# Minibinder replacements against an archaeal RlmH-like methyltransferase

The starting design is a 74-residue helical minibinder that lies against a putative ribosomal RNA large subunit methyltransferase H from Archaea. All structures and effects described here come from computation, and none from experiment.

Target: MARITVHLHGRPKDKALRMVIEEFARRLSGRGVKLLCHEDKSSDDFEGRLLNLNGNLILLDESGISMNSIEFSKLIAEVSLASSDLEFAVASADGFSEAMRQNSTSLLSLSKMTMPHELAAAVLMEQLYRASEINRGSPYHRQERE

Starting design: SEIDALFDLLERYPDYGIFLLSILIDFAEPPLSKDERKALKKYLSKKKDDFKEMGGDGDVDELVEEMEEFIDED

A model of the two together, with the target as the first chain:
Amino acid sequence: MARITVHLHGRPKDKALRMVIEEFARRLSGRGVKLLCHEDKSSDDFEGRLLNLNGNLILLDESGISMNSIEFSKLIAEVSLASSDLEFAVASADGFSEAMRQNSTSLLSLSKMTMPHELAAAVLMEQLYRASEINRGSPYHRQERE
Amino acid sequence: SEIDALFDLLERYPDYGIFLLSILIDFAEPPLSKDERKALKKYLSKKKDDFKEMGGDGDVDELVEEMEEFIDED
Repeated sequence: MARITVHLHGRPKDKALRMVIEEFARRLSGRGVKLLCHEDKSSDDFEGRLLNLNGNLILLDESGISMNSIEFSKLIAEVSLASSDLEFAVASADGFSEAMRQNSTSLLSLSKMTMPHELAAAVLMEQLYRASEINRGSPYHRQERE
Repeated sequence: SEIDALFDLLERYPDYGIFLLSILIDFAEPPLSKDERKALKKYLSKKKDDFKEMGGDGDVDELVEEMEEFIDED
């Protein structure tokens, strides 16, 4: 059963980014992470869907709290001990509305720079993959040396 | 190929190269071809100082170091 879900507004349109996102999703399958691409017609409908999720909602936003890979891996590892699932959401092309950002949700920053939303999705999936490798004790990823 | 897609992204997203190289390291299944390794080494050498000037955060230095090690692995 997946304890972590990544929510996108629609399937990625950029072919290269879609390939990257879907391949990381495939590798994460069976590691407690799933990807859902929602076919909502508007960003408002997408945001309404996110507010109805039962888990702890984390929005990707440049104004959010930054984490290094070790901090992120600890957040991910703690889900197995928590009573609630994690729900990561990537904004639509127009970004999250101000009301959504203010709605007492947690905000996470992947970079101080504003990032195209499909690139942000790819980076999130890669960071989840790294966290899963760190938490498995894989020697493949050298960042765990700290 | 999947590596060709990542090189395409590096060209189309020049301001995000450090993130795309990080993705490539995790995405690629070793070994890289000689030509792929040479192209990545050239790209990183060209952009390395730009990445460090942009960041100012310690995470950028760690990612550049990891990429140099990945590119040099045989």

The binder's first helix rests on target A16, L17 and M19. In the following loop, binder Y13 and Y16 lie against target P116 and nearby hydrophobic residues. The second helix sets F19, I23 and F27 on a largely nonpolar surface that includes target V20, F24, M115 and V123, while binder S22 and D26 meet the charged pair E126 and R130. From the fourth helix, E66 and E69 form salt bridges with target R130 and R142.

Each design is made from, and compared with, the best so far, called the incumbent.

## A5K/G56A

Edited by A5K/G56A, the binder is predicted to bind about as strongly as before. In the first helix, A5 touches target A16, and lysine extends that contact to K15 and M19. Loop position 56 makes no lasting contact with either side chain. Elsewhere, binder L6 reaches target M19 and binder D26 loses a hydrogen bond to H141. The extra reach brings no net benefit, and the starting design remains the incumbent.

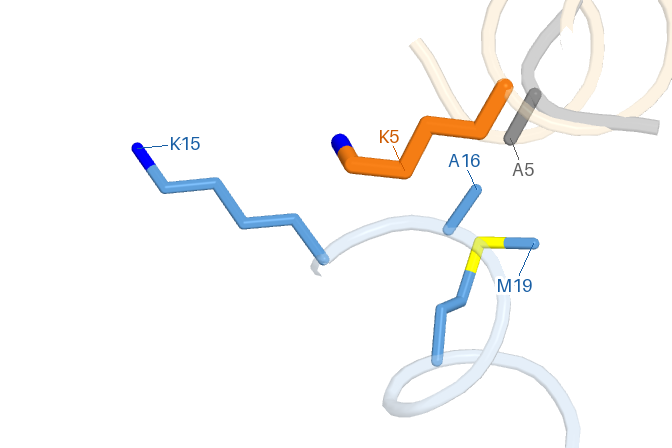
A5K beside target K15, A16 and M19, with the old side chain gray, the new one orange and target residues blue. Throughout, dashed lines are the polar contacts of just the one model drawn; the discussion ignores those that don't recur across predictions.

## I23A/E69R

Think of I23A/E69R as a downgrade to predicted binding. Binder I23 sits among target F24, A122, V123 and E126, and alanine reaches only F24. Arginine at 69 gives up the salt bridge to target R142, and binder D26 also loses its bridge to R130. Underfilling a hydrophobic site is a likely cost, though the charge reversal may share the blame.

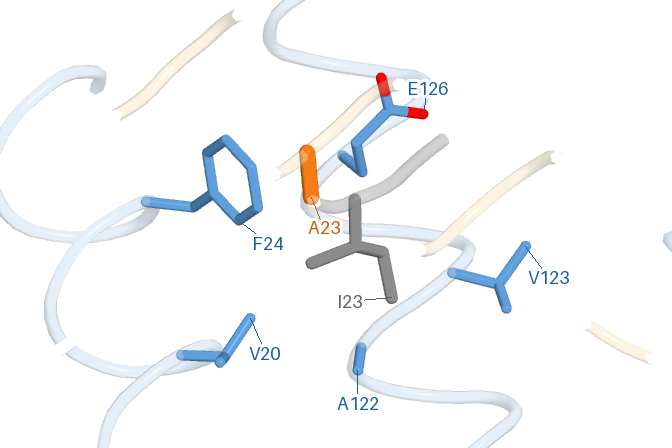
I23A with target V20, F24, A122, V123 and E126.

## A5I/I25V

For A5I/I25V, computed affinity goes up. Isoleucine at 5 keeps the contact with target A16 and adds M19, a good chemical match for a branched hydrocarbon. In the second helix, position 25 loses its backbone hydrogen bond to target Y140, and the valine only grazes R130. Better hydrophobic coverage at 5 is the more obvious explanation, but neither replacement is tested alone. Both are carried forward in the new incumbent.

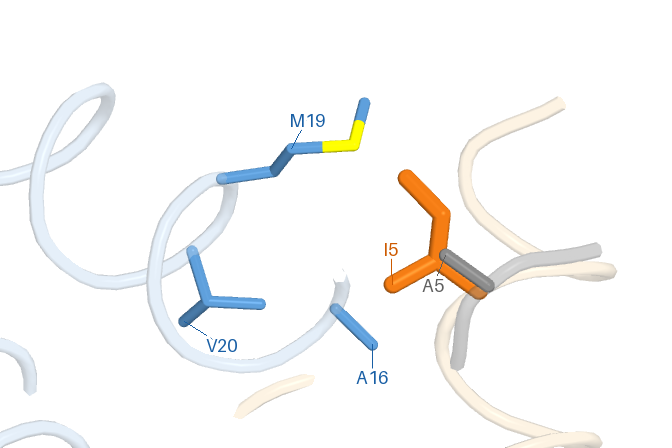
A5I with target A16, M19 and V20.

## Y13F/S22D

With Y13F/S22D, the binder is expected to hold the target about as well as the incumbent does. Phenylalanine at 13 lies against target L17 and P116 just as tyrosine does, suggesting that the ring does most of the work. Position 22 trades serine's hydrogen bond to target E126 for one to R130 that involves the backbone. Neither replacement is kept.

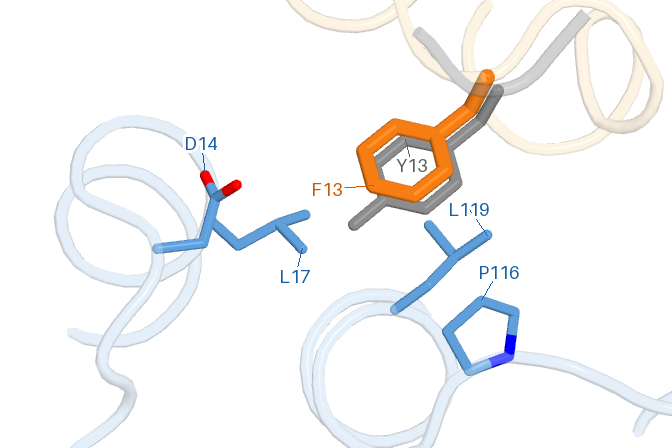
Y13F with target D14, L17, P116 and L119.

## F27Y/P30L

F27Y/P30L counts as a downgrade in modelled binding. Tyrosine at 27 covers the same target residues as phenylalanine, V20, E23 and F24, but the backbone hydrogen bond to target R27 disappears. Binder I23 also slips off V123, while binder D26 gains contact with Y140. Position 30 makes no stable contact, so any effect of losing its proline would probably come through the shape of the loop.

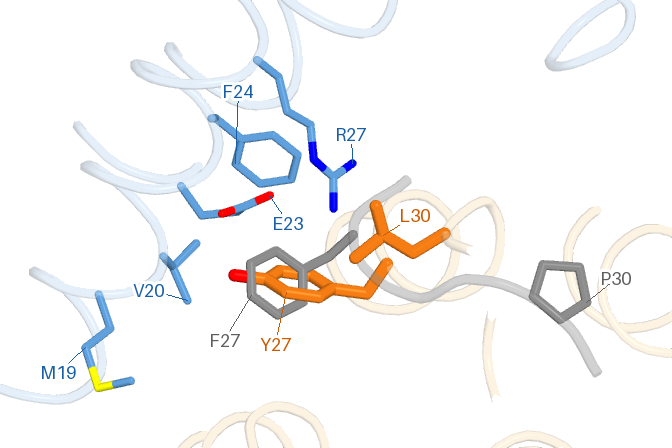
F27Y/P30L with target M19, V20, E23, F24 and R27.

## L9A/E29R

For L9A/E29R, predicted affinity falls sharply. Binder L9 anchors the first helix on target A16 and L17, whereas alanine merely brushes A16. Loop position 29 has no persistent partner as glutamate or arginine. The lost leucine surface is the likelier cause, although the charge reversal could act indirectly.

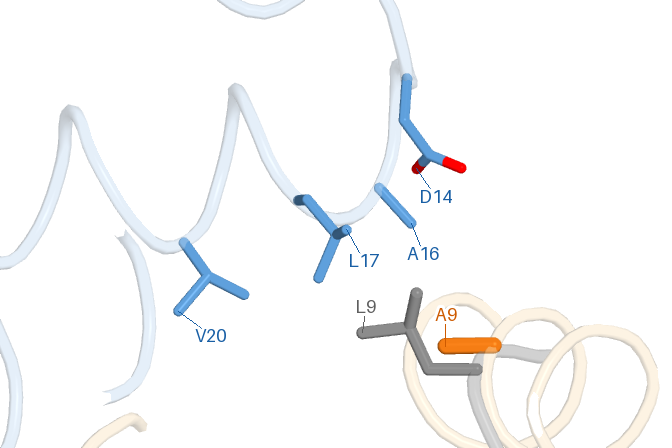
L9A with target D14, A16, L17 and V20.

## E62K/E66L

If the binder takes E62K/E66L, its predicted binding stays about the same. Both positions are in the fourth helix, and 62 does not engage the target. Leucine at 66 gives up the salt bridge to target R130 and only skims R142, while binder S22 picks up a hydrogen bond to R130. The bridge appears dispensable, perhaps because the second helix also serves this arginine. The incumbent stays.

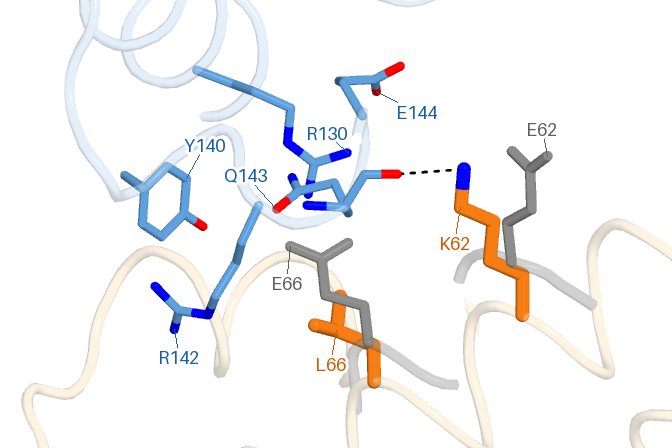
E62K/E66L with target R130, Y140, R142, Q143 and E144.

## F19V/D26R

Think of F19V/D26R as a major downgrade to predicted binding. Binder F19 lies against target S111 and M115, while the smaller valine makes only glancing contact with M115 and V123. Binder D26 pairs with target R130 despite sitting near the acidic E126. Arginine reverses this, pairing with E126 and placing a positive charge beside R130.

The links from binder S22 to E126 and binder E66 to R130 also vanish. The new salt bridge evidently does not make up for the lost ring and the disturbed polar network.

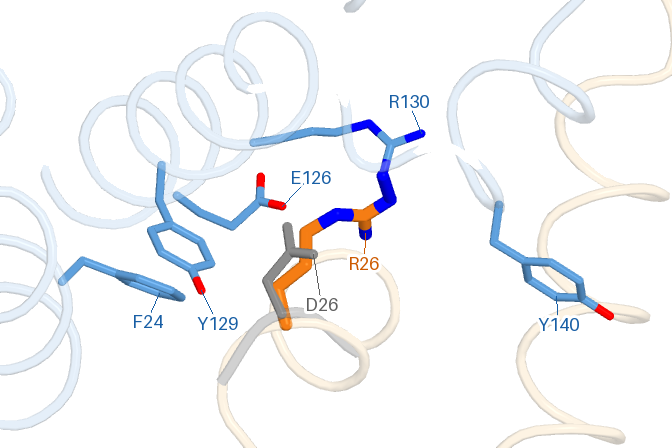
D26R with target F24, E126, Y129, R130 and Y140.

## F19L/D26P

For F19L/D26P, modelled affinity goes down. Leucine at 19 holds target M115 and reaches V123 but leaves S111. Proline at 26 touches only target Y140, abandoning F24, E126, Y129, the R130 salt bridge and the backbone hydrogen bond to R27. Proline lacks an amide hydrogen and may distort the helix, which would fit binder S22 losing E126 and binder I23 losing F24.

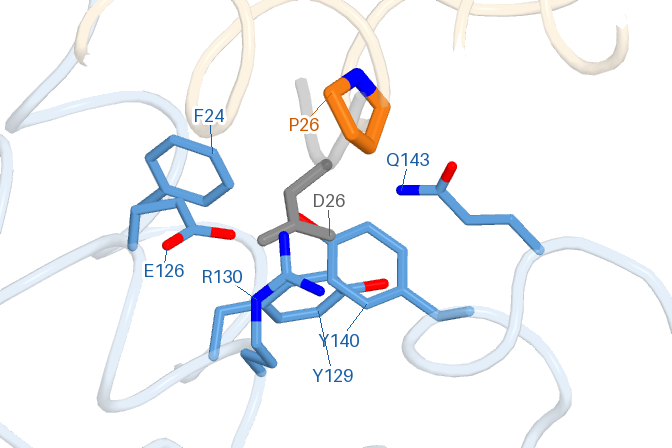
D26P with target F24, E126, Y129, R130, Y140 and Q143.

## S22K/E29M

Edited by S22K/E29M, the binder is expected to bind less strongly. Serine at 22 hydrogen-bonds to target E126. Lysine lies along E126 and R130 without forming a salt bridge, and brings its charge close to the arginine. Binder I23 shifts from target V123 toward V20, and position 29 still has no regular contact. A long, positive side chain seems poorly suited to this mixed-charge site.

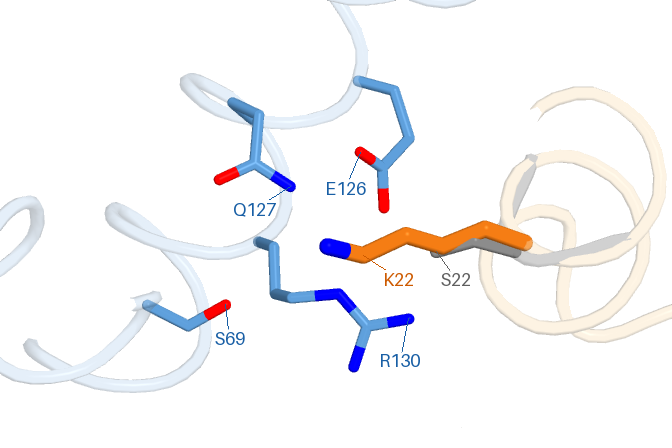
S22K with target S69, E126, Q127 and R130.

## Y16L/S22I

Y16L/S22I amounts to a large downgrade in computed binding. Binder Y16 fits against target M113, M115, P116 and L119 and hydrogen-bonds to the backbone of T114. Leucine keeps the methionines and L119 but loses P116 and the hydrogen bond. Isoleucine at 22 touches target E126 but has no hydroxyl to offer it, and binder Y13 comes away from L17. Each replacement removes a polar link, so both plausibly contribute.

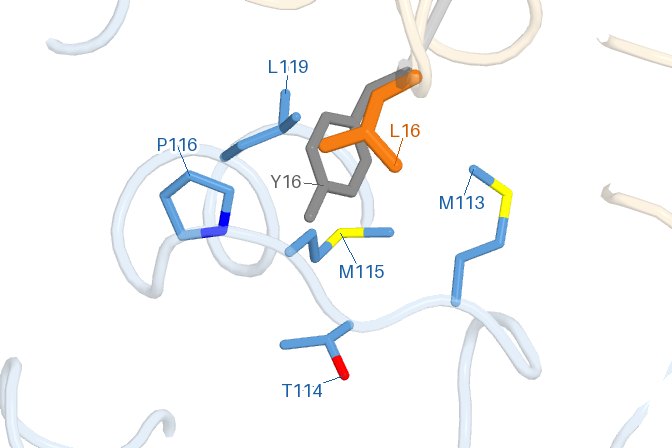
Y16L with target M113, T114, M115, P116 and L119.

## F19L/F27H

For F19L/F27H, predicted affinity drops steeply. In the incumbent, binder F19 covers target S111 and M115, and binder F27 covers V20, E23 and F24. The edited binder cannot be placed reliably, so its contacts are unknown. Changing both phenylalanines may strip too much hydrophobic surface from the second helix.

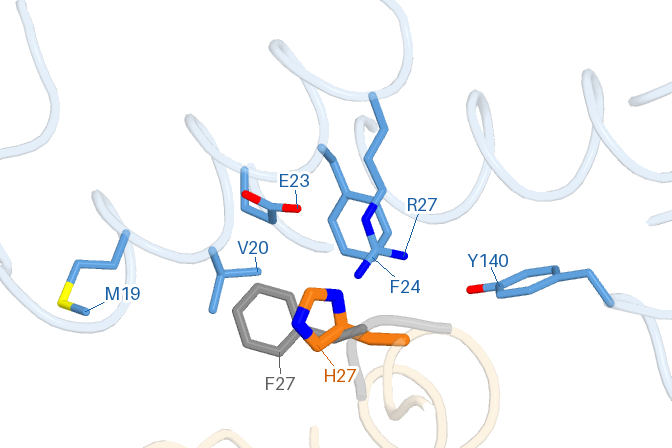
F27H with target M19, V20, E23, F24, R27 and Y140.

## R12T/E73K

With R12T/E73K, the binder should bind about as strongly, according to the prediction. Threonine at 12 loses arginine's salt bridge to target D14 and hardly reaches that residue. Position 73, near the binder's C-terminus, makes no sustained contact either way. The R12 bridge seems to add little, as is common for exposed ion pairs. The incumbent is unchanged.

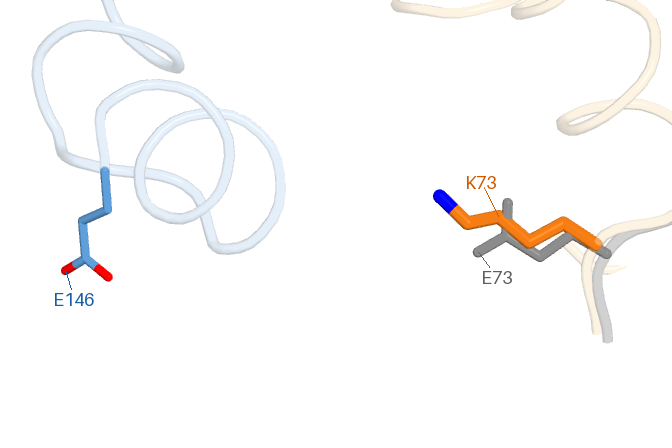
E73K with target E146.

## L9M/E66W

Think of L9M/E66W as a severe downgrade to modelled binding. It replaces the leucine on target A16 and L17 and the glutamate paired with target R130, and no trustworthy arrangement of the complex emerges. Since E66L is tolerated, the lost salt bridge alone is an unlikely cause. Flexible methionine may fit less well than leucine, or tryptophan may be too bulky.

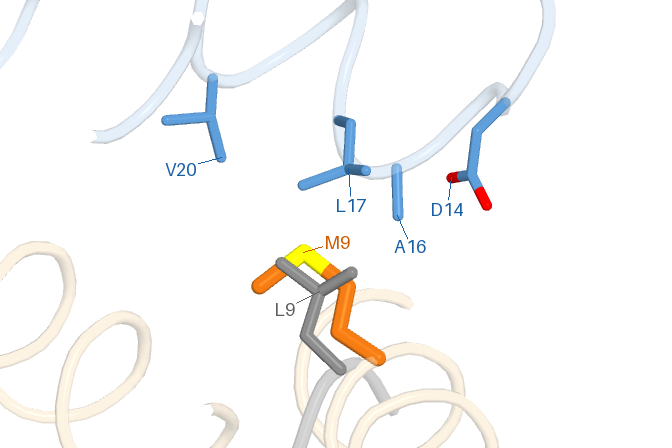
L9M with target D14, A16, L17 and V20.

## F19H/F27Y

For F19H/F27Y, computed affinity rises. Histidine at 19 keeps a flat ring against target S111 and M115 and adds a hydrogen bond to S111. Tyrosine at 27 retains target V20, E23 and F24, along with the backbone hydrogen bond to R27. Binder I23 loses touch with F24.

The new bond to S111 is an appealing explanation, especially as F27Y also appears in the weaker-scoring pairing with P30L, but histidine is not tested alone. Both replacements pass into the new incumbent.

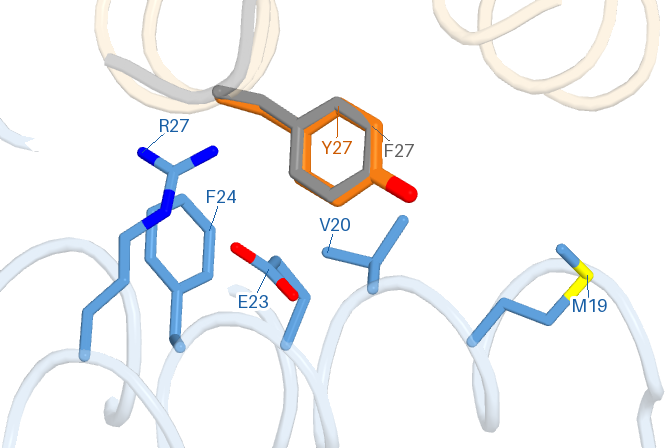
F27Y with target M19, V20, E23, F24 and R27.

## P31M/D74N

If the binder takes P31M/D74N, it is predicted to bind far less strongly. Methionine at loop position 31 reaches target E23, which proline does not, and terminal position 74 remains without a partner. Binder H19 sits less closely against S111, while binder S22 gains a hydrogen bond to R130. These small shifts do not explain so large a loss. The proline may help hold the loop in shape.

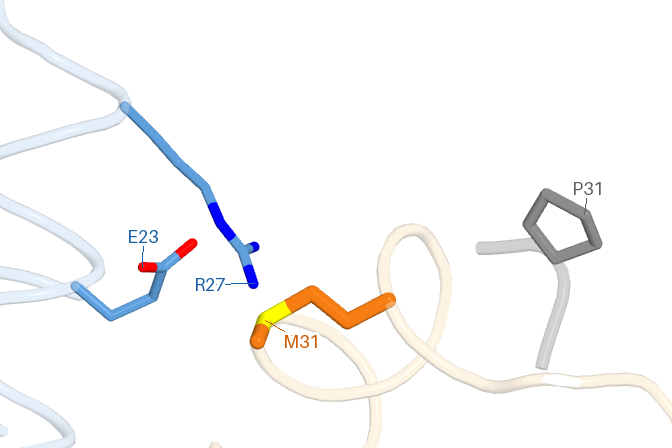
P31M with target E23 and R27, the old binder laid onto the new pose.

## I5K/D15K

I5K/D15K is a large downgrade in expected binding. Lysine at 5 keeps target M19 but loses A16. At loop position 15, lysine rests against target M113, which aspartate only grazes. Binder Y13 loses a hydrogen bond to D14 and binder D26 lies less closely against R130, and new contacts from binder S22, I23 and Y27 do not compensate. Lysine at 5 does about as well as alanine in A5K/G56A, so D15K may account for part of this drop.

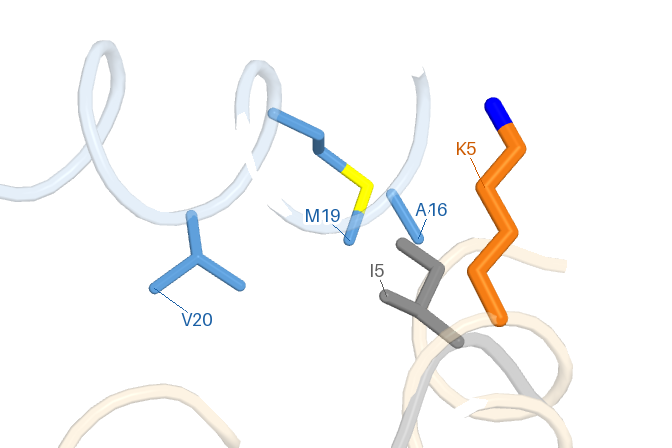
I5K with target A16, M19 and V20.

## The resulting design

The best design overall carries A5I/F19H/I25V/F27Y. It is predicted to bind better than the starting design, and its interface is modelled with confidence.

Sequence: SEIDILFDLLERYPDYGIHLLSILVDYAEPPLSKDERKALKKYLSKKKDDFKEMGGDGDVDELVEEMEEFIDED

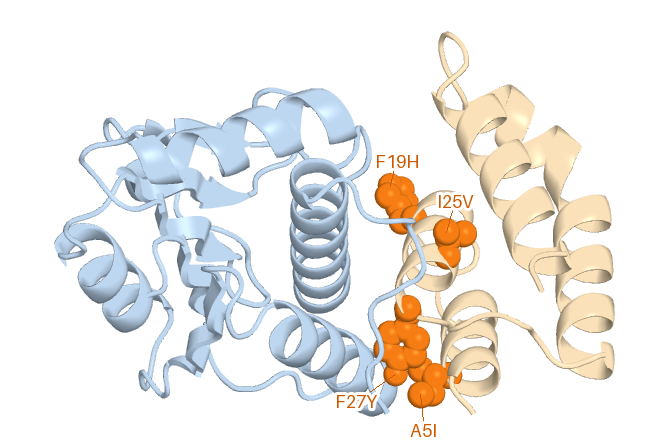
The whole final complex, with the target pale blue, the binder pale orange and side chains that differ from the start as orange spheres.

## What this target wants

All replacements come in pairs, so preferences at single positions are inferences. The predictions favor well-filled hydrophobic contacts: isoleucine at binder position 5 on target A16 and M19, leucine at 9 on A16 and L17, and isoleucine at 23 on A122 and V123.

They also favor rings. Binder position 13 takes tyrosine or phenylalanine, 16 suits a tyrosine that bonds to the T114 backbone, and 27 suits phenylalanine or tyrosine over target V20 and F24. Position 19 does best with histidine, paired with binder Y27, where it covers target M115 and bonds to S111.

Beside target E126 and R130, the predictions favor a small polar residue at binder position 22 and aspartate at 26. The salt bridges from binder R12 and E66 appear optional. The changes to avoid are shrinking the anchors at 9 and 23, replacing the rings at 16 and 19 with aliphatic side chains, putting positive charge at 22 or 26, and putting proline at 26. The prolines at 30 and 31 are best left in place, even though neither holds the target directly.